The binder, a nanobody, covers a largely helical face of an ACB domain-containing protein, where aromatic side chains lie among lysines, and reaches onto a neighbouring loop.

Target sequence: MGLKEDFDKAAEEAKALPDNTSNDDKLSLYGLFKQATVGDNTTSRPGIFEPKGKAKWDAWDKEKGKSKEEAMQAYIDLVQSLKAKYGA

Starting nanobody: EVQLVESGGGVVQPGGSLRLSCAASGFTFSFYEMSWVRQAPGKGPEWVSWISEMGILKFYADSVKGRFTISRDNSKNTLYLQMNSLRPEDTALYYCARDDWLGLYNTFDYSSQGTLVTVSS

Here is the predicted structure of the unmutated complex.
């Protein structure tokens, strides 16, 4: 199977993570997912009065510079790590 | 071509529950972040909840935290909002919206027509 199929499988597996998975870990998955599917964040950071948009933006921007393929692999790796951490 | 069709609205007593559904077609549903928005009579639109593409990350307006749960089933192209412990102030037209790909300012490029939720004794 190719990298894209492995990435899609990992995205499905991530849904089994328990509800008490930390928001930081969920944001890490989000950021890698955006980097893998869209690429580098080229947008302006939201202001302090938009904290949910800021958290999403920071998580995506942290992954800037990874190729889509690198982000797919990092996403796959993170899902496996989180499954071990949370017992999923 | 892009269609969002919601259902599940109705009249319910305070403390009751409703589950809204939003069926999506005409686009690759799993590529898009999605939101629920509501508009109470005589008021402007209020963003209610947001969910990431894969359904793992979720945000809620403070007014609904702990009572509402957003979810999605990408295999069925359907977005959901479970509304529990409903209050009269939740009375509104509820619609689902496809986030502008950035999602940062609650900007939406497509939205449904809306389903009325009335919470009254």
């Amino acid at each position: 199977m190719g990298l894209k199929e492995d990435f899609d499988k990992a995205a499905e597996e991530a849904k089994a993570l328990p509800d008490n998975t930390s928001n930081d870990d969920k944001l890490s998955l989000y950021g890698l997912f955006k980097q893998a599917t869209v690429g580098d964040n080229t947008t302006s950071r939201p202001g302090i009065f938009e904290p949910k948009g800021k958290a999403k933006w920071d998580a995506w921007d942290k992954e800037k510079g990874k190729s889509k393929e690198e982000a797919m692999q990092a996403y796959i790796d993170l899902v496996q790590s989180l499954k071990a951490k949370y017992g999923a | 071509e892009v269609q969002l069709v919601e259902s599940g609205g109705g009249v319910v007593q305070p403390g009751g529950s409703l589950r809204l559904s939003c069926a999506a077609s005409g686009f690759t549903f799993s590529f898009y972040e999605m939101s629920w928005v509501r508009q109470a009579p005589g008021k402007g639109p209020e963003w209610v909840s947001w969910i990431s593409e894969m359904g793992i990350l979720k945000f809620y307006a403070d007014s609904v935290k702990g009572r509402f749960t957003i979810s999605r089933d990408n295999s069925k192209n359907t977005l959901y909002l479970q509304m529990n412990s409903l209050r009269p102030e939740d009375t509104a037209l509820y619609y689902c919206a496809r986030d502008d790909w950035l999602g940062l300012y609650n900007t939406f490029d497509y939205s449904s027509q809306g389903t009325l939720v009335t919470v009254s004794s």

All structures and outcomes here are computed predictions, not experimental measurements. Numbering is sequential along each chain, with no antibody scheme. Target residues are marked as such, and all others are the binder's.

## Design 1: E33I, W101P

Our calculations indicate that E33I with W101P strongly disfavors complex formation. In the start, E33 of CDR1 hydrogen-bonds to target Y30 and forms salt bridges with target K34 and K56, while the W101 backbone in CDR3 hydrogen-bonds to target K34. The variant cannot be placed reliably. Lost charge or a proline-constrained loop could be responsible, and the start remains the working design.

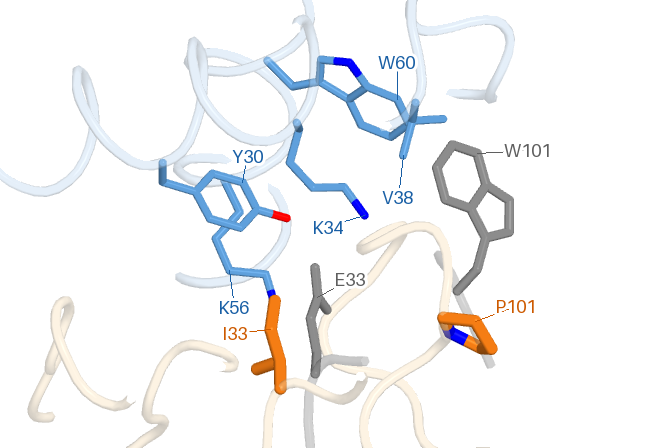
E33I and W101P near target Y30, K34, V38, K56 and W60, with old side chains gray, new ones orange and target residues blue. These views use one predicted model apiece and draw its polar contacts as dashes; the text follows the consensus of the predictions, so the two can differ.

## Design 2: S52N

The S52N variant's affinity is estimated to be far lower than the working design's. S52 in CDR2 sits against target Y30, and asparagine gives no dependable binding geometry. Both side chains are polar, so the likely problem is lack of room beside the ring.

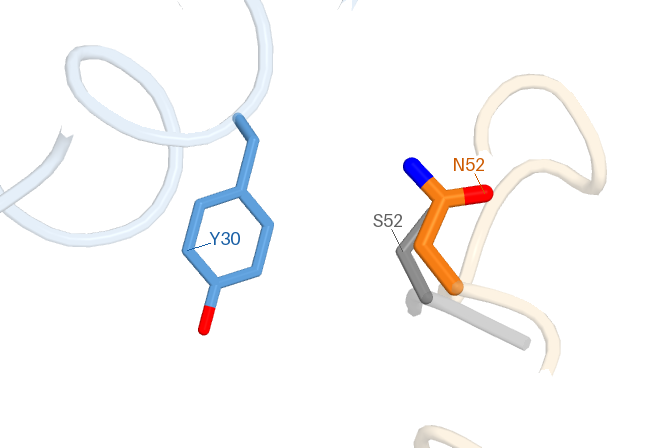
S52N beside target Y30.

## Design 3: W101Y

After W101Y, the binder is predicted to bind more tightly. Tryptophan rests against target V38 and W60 and has a backbone hydrogen bond to target K34, whereas tyrosine only grazes target K34 and V38. These sparser contacts do not explain the gain. The variant becomes the working design.

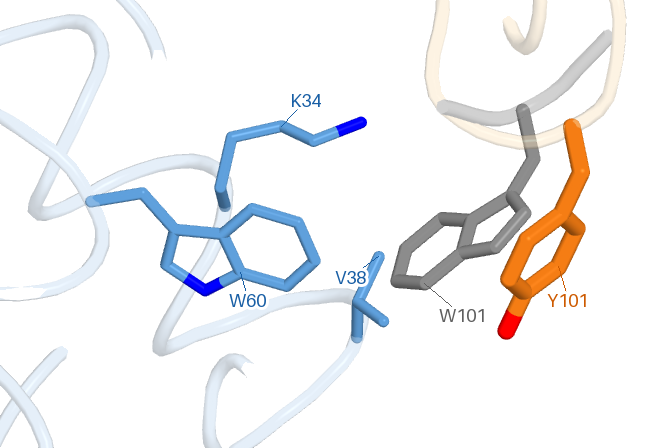
W101Y with target K34, V38 and W60.

## Design 4: M54D, F59A

M54D with F59A is calculated to weigh heavily against complex formation. In CDR2, M54 covers target A11 and F33, and F59 lies along target K52 and K56. No trustworthy complex emerges for the variant. Aspartate brings charge to a nonpolar patch and alanine removes a ring from the lysine stems, so either could be costly.

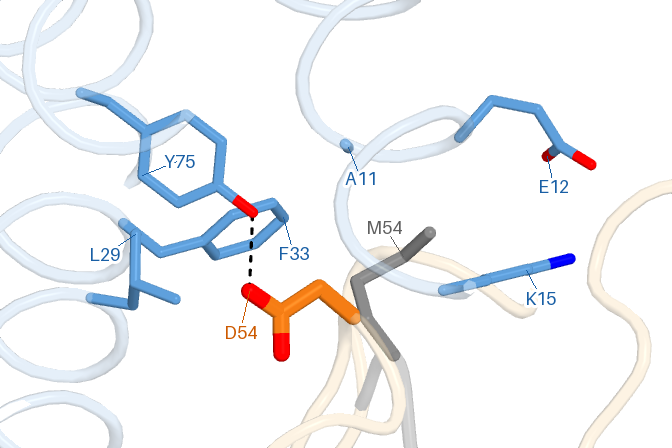
M54D among target A11, K15, L29, F33 and Y75.

## Design 5: W50M, E53D, F59Q

With W50M, E53D and F59Q, estimated affinity falls far below the working design's. W50 contacts target Y30 and K56, F59 lines target K52 and K56, and E53 touches target F33 while pairing with target K34. The new contacts are uncertain. Lost aromatic surface may matter, as may aspartate's shorter reach.

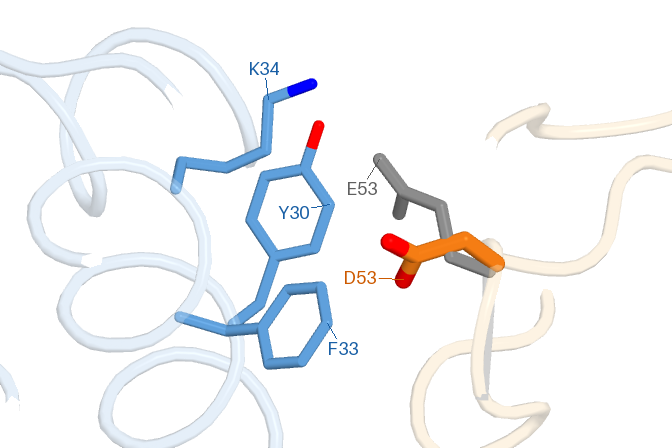
E53D laid onto the earlier design's pose, with target Y30, F33 and K34.

## Design 6: L104Y

After L104Y, the binder is expected to bind about as before. Leucine in CDR3 contacts target T43, K56 and W57, of which tyrosine keeps only T43. Hydrogen bonds from the G103 backbone to target K56 and from Y105 to the target S44 backbone also disappear. The contacts leave it unclear why this costs so little, and the working design keeps leucine.

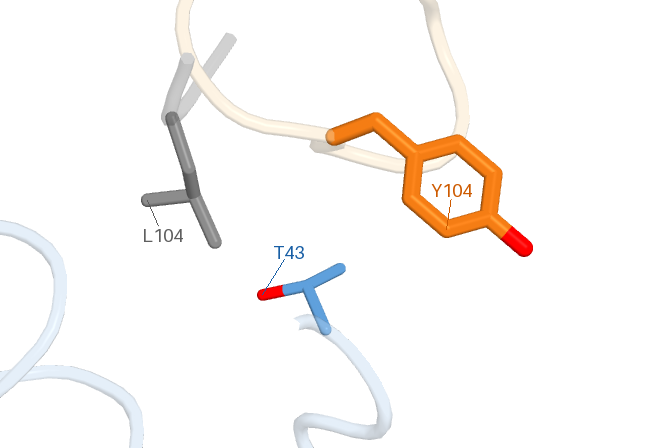
L104Y near target T43, with the old binder laid onto the new pose.

## Design 7: E33D, Y101E

Our calculations indicate that E33D with Y101E greatly disfavors binding. E33 reaches target Y30, K34 and K56, while Y101 brushes target K34 and V38. The variant has no reliable placement, so extra negative charge seems insufficient even among lysines. Aspartate may fall short of its partners, or glutamate may suit the valine poorly.

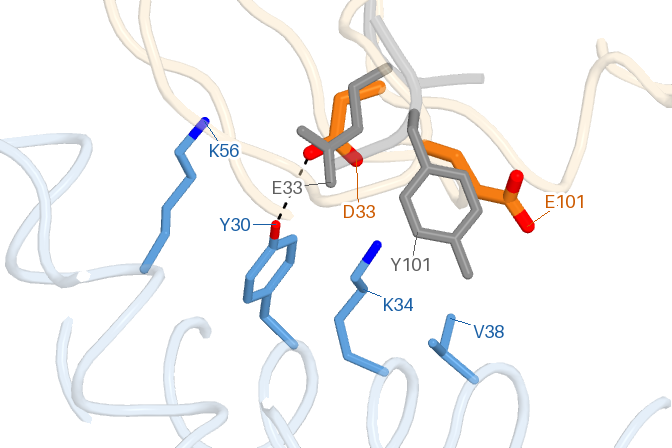
E33D and Y101E with target Y30, K34, V38 and K56.

## Design 8: W50Q, E53W

The W50Q and E53W variant's affinity is estimated to be much lower than the working design's. Its binding geometry is unresolved, but glutamine lacks the broad ring that W50 sets against target Y30 and K56. Tryptophan at 53, though next to target F33, cannot replace the salt bridge to target K34. Either loss could account for the result.

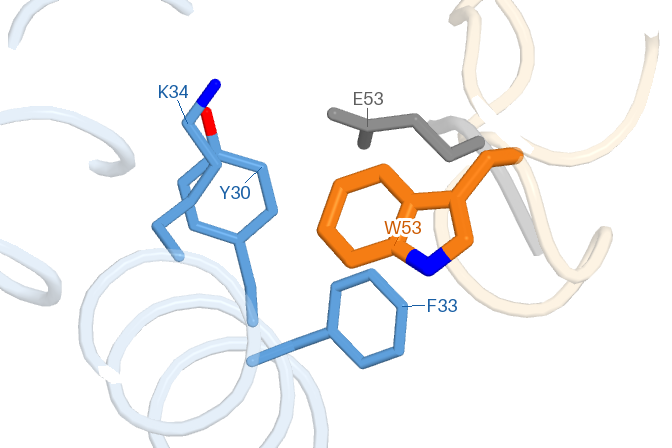
E53W with target Y30, F33 and K34.

## Design 9: D100A, L104Y, Y105F

After D100A, L104Y and Y105F, the binder is predicted to bind more tightly, and all three enter the working design. Position 100 has no persistent target contact either way. Residue 104 moves from target T43, K56 and W57 to target S44.

Y105 hydrogen-bonds to the target S44 backbone and touches target P46 and E50, whereas F105 settles against target G53 and K56. Dropping the hydroxyl may free the ring to lie on that helix, offsetting the lost G103 backbone bond to target K56, but no single substitution can take the credit.

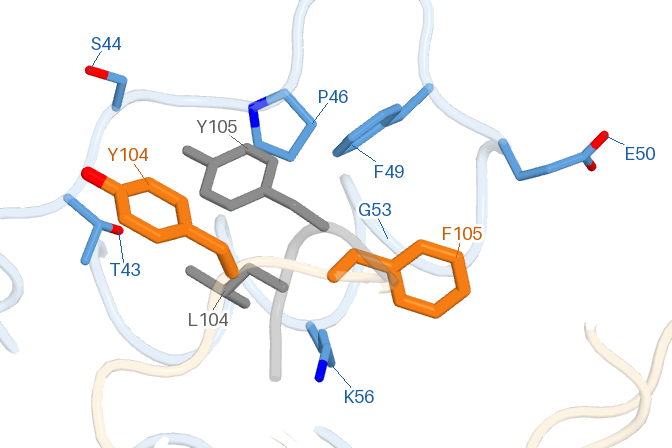
Y105F and L104Y with target T43, S44, P46, E50, G53 and K56.

## Design 10: L102G, T107E

L102G with T107E is calculated to favor complex formation, and both are carried forward. L102 skims target T43 and W60, and glycine adds faint contact with target K34 and V38. Neither residue at 107 engages the target steadily.

Nearby, Y101 gains a hydrogen bond to the target T37 backbone, and F105 picks up target E50. Glycine may let CDR3 settle closer, and glutamate may complement the lysines from a distance, though the effects are not separated.

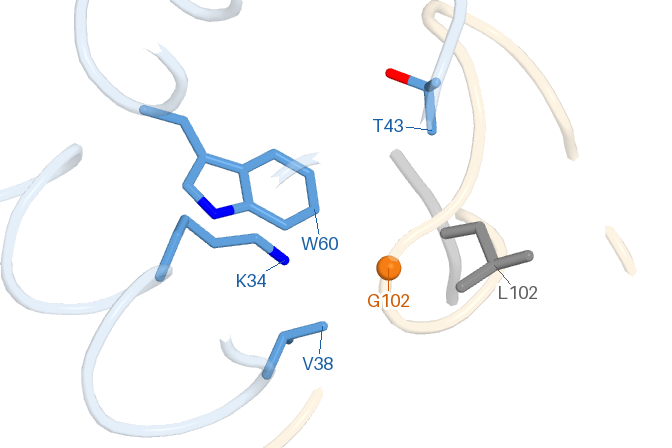
L102G with target K34, V38, T43 and W60.

## Design 11: Y104L, F105Y

With Y104L and F105Y, estimated affinity is lower than the working design's. Residue 104 trades target S44 and P46 for target T43, while residue 105 keeps target G53 and K56 but loses target E50. This reverses part of design 9 with A100 still in place, suggesting that the Y104 and F105 pair itself contributes.

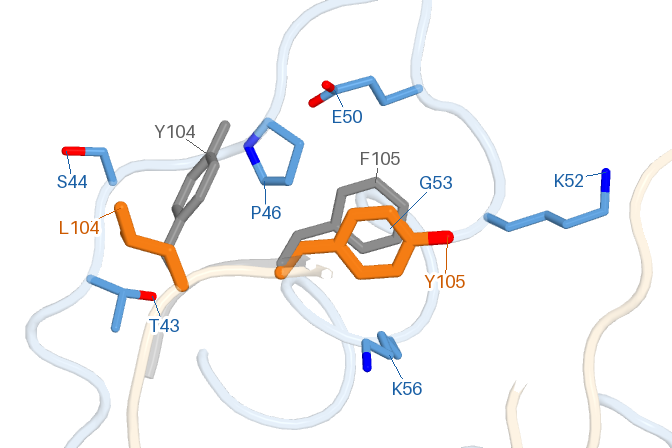
F105Y and Y104L with target T43, S44, P46, E50, G53 and K56.

## Design 12: E33Q, E53L, F59Y

After E33Q, E53L and F59Y, the binder is predicted to bind far more loosely. The acids that pair with target K34 and K56 are gone, and the ring beside target K52 gains a hydroxyl. Lost charge pairing is a plausible cause, but the complex cannot be modelled with confidence, and F59Y is not tested alone.

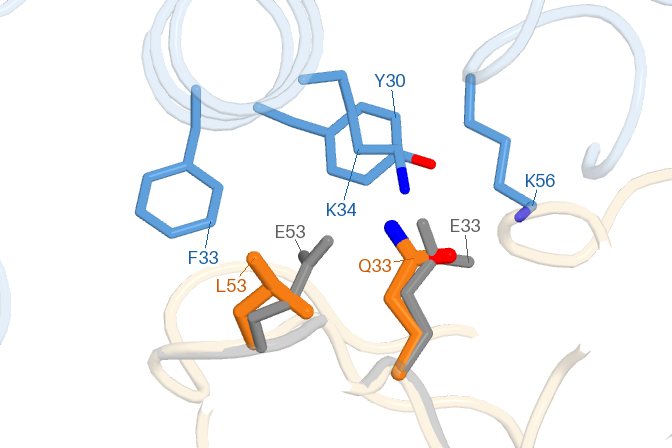
E33Q and E53L laid onto the earlier design's pose, with target Y30, F33, K34 and K56.

## Design 13: W50M, Y101L

Our calculations indicate that W50M with Y101L sharply disfavors complex formation. W50 leans on target Y30 and K56, and Y101 touches target V38 while bonding to the target T37 backbone. The variant finds no convincing orientation. Both replacements are hydrophobic, so ring shape or hydrogen bonding probably matters at one site at least.

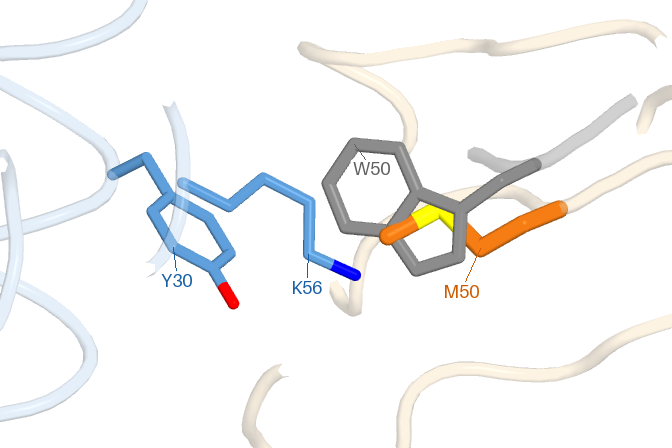
W50M with target Y30 and K56.

## Design 14: Y101H, F105H

The Y101H and F105H variant's affinity is estimated to be far below the working design's. H101 loses the bond to target T37 and scarcely reaches target V38. H105 retains target E50 but leaves target G53 and K56. Y104 also loses target P46, and K65 approaches the like-charged target K52. The smaller, more polar rings seem to seat CDR3 poorly.

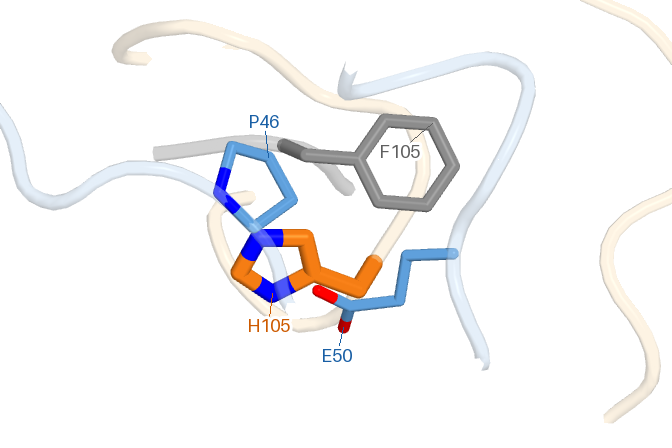
F105H with target P46 and E50, the old binder laid onto the new pose.

## Design 15: I56R, F59Q

After I56R and F59Q, binding is expected to be much looser. I56 nestles against target A14 and K26, and F59 against target K52 and K56. The replacements' positions are uncertain, but arginine could be repelled by target K26, and glutamine offers the lysine stems less nonpolar surface.

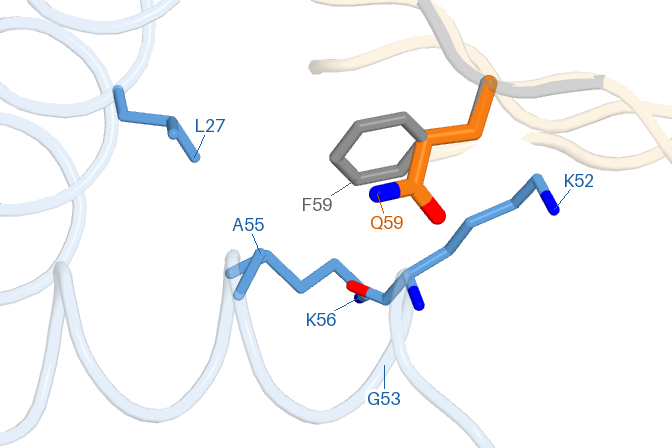
F59Q laid onto the earlier design's pose, with target L27, K52, G53, A55 and K56.

## Design 16: M54W, L57Y, F105Y

Together, M54W, L57Y and F105Y are calculated to strongly disfavor the complex. M54 fits against target A11 and F33, L57 against target K26, L27 and Y30, and F105 against target E50, G53 and K56. No clear arrangement emerges afterward. Bulkier rings may crowd CDR2, although F105Y could share the blame.

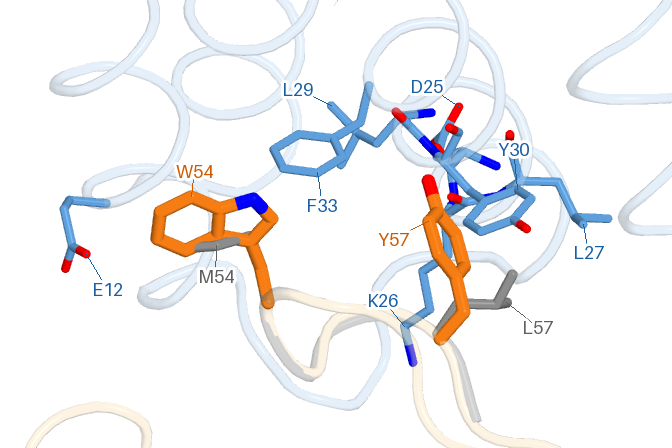
L57Y and M54W laid onto the earlier design's pose, with target K26, L27, Y30 and F33.

## Design 17: Y101R

The Y101R variant's affinity is estimated to be lower than the working design's. Arginine preserves the hydrogen bond to the target T37 backbone but gives up target V38. Y104 exchanges target P46 for target T43, and F105 loses target E50. The tyrosine ring thus appears useful for covering the valine and positioning the loop.

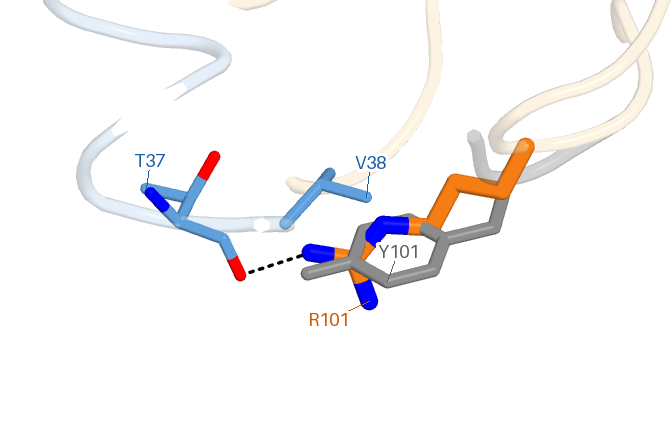
Y101R with target T37 and V38.

## What this target wants

The best overall is design 10, predicted to bind far better than the start. It carries D100A, W101Y, L102G, L104Y, Y105F and T107E, all in CDR3.

Final sequence: EVQLVESGGGVVQPGGSLRLSCAASGFTFSFYEMSWVRQAPGKGPEWVSWISEMGILKFYADSVKGRFTISRDNSKNTLYLQMNSLRPEDTALYYCARDAYGGYFNEFDYSSQGTLVTVSS

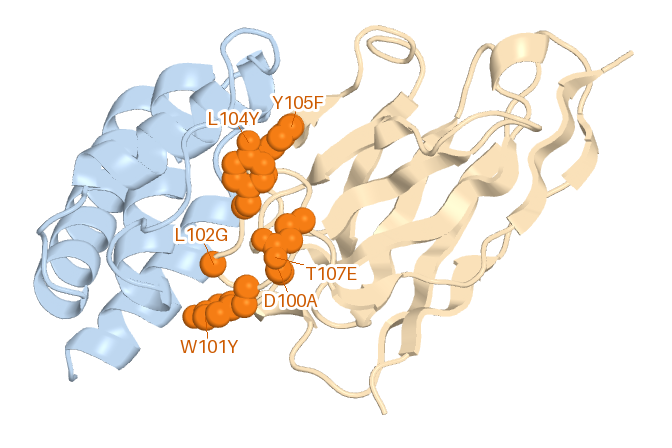
The final complex, with the target pale blue, the binder pale orange and side chains that differ from the start as orange spheres.

The predictions favor a binder built around target Y30 and the nearby lysines. Glutamates at 33 and 53 pair with target K34, and E33 also with target K56. The rings of W47, W50 and F59 lie along target K52 or K56, a small serine at 52 sits beside target Y30, and medium-sized hydrophobic residues at 54, 56 and 57 cover the adjoining helices. Every design altering this core fares far worse, though only S52N isolates one position.

In CDR3, the predictions favor tyrosine at 101 against target T37 and V38, tyrosine at 104 on the target loop, and phenylalanine at 105 over target G53 and K56, in combination with A100, G102 and E107. They argue against arginine at 101 and paired histidines at 101 and 105. In the core, they suggest avoiding shortened or neutralized glutamates, lost aromatic rings, and added bulk or charge at the snug positions.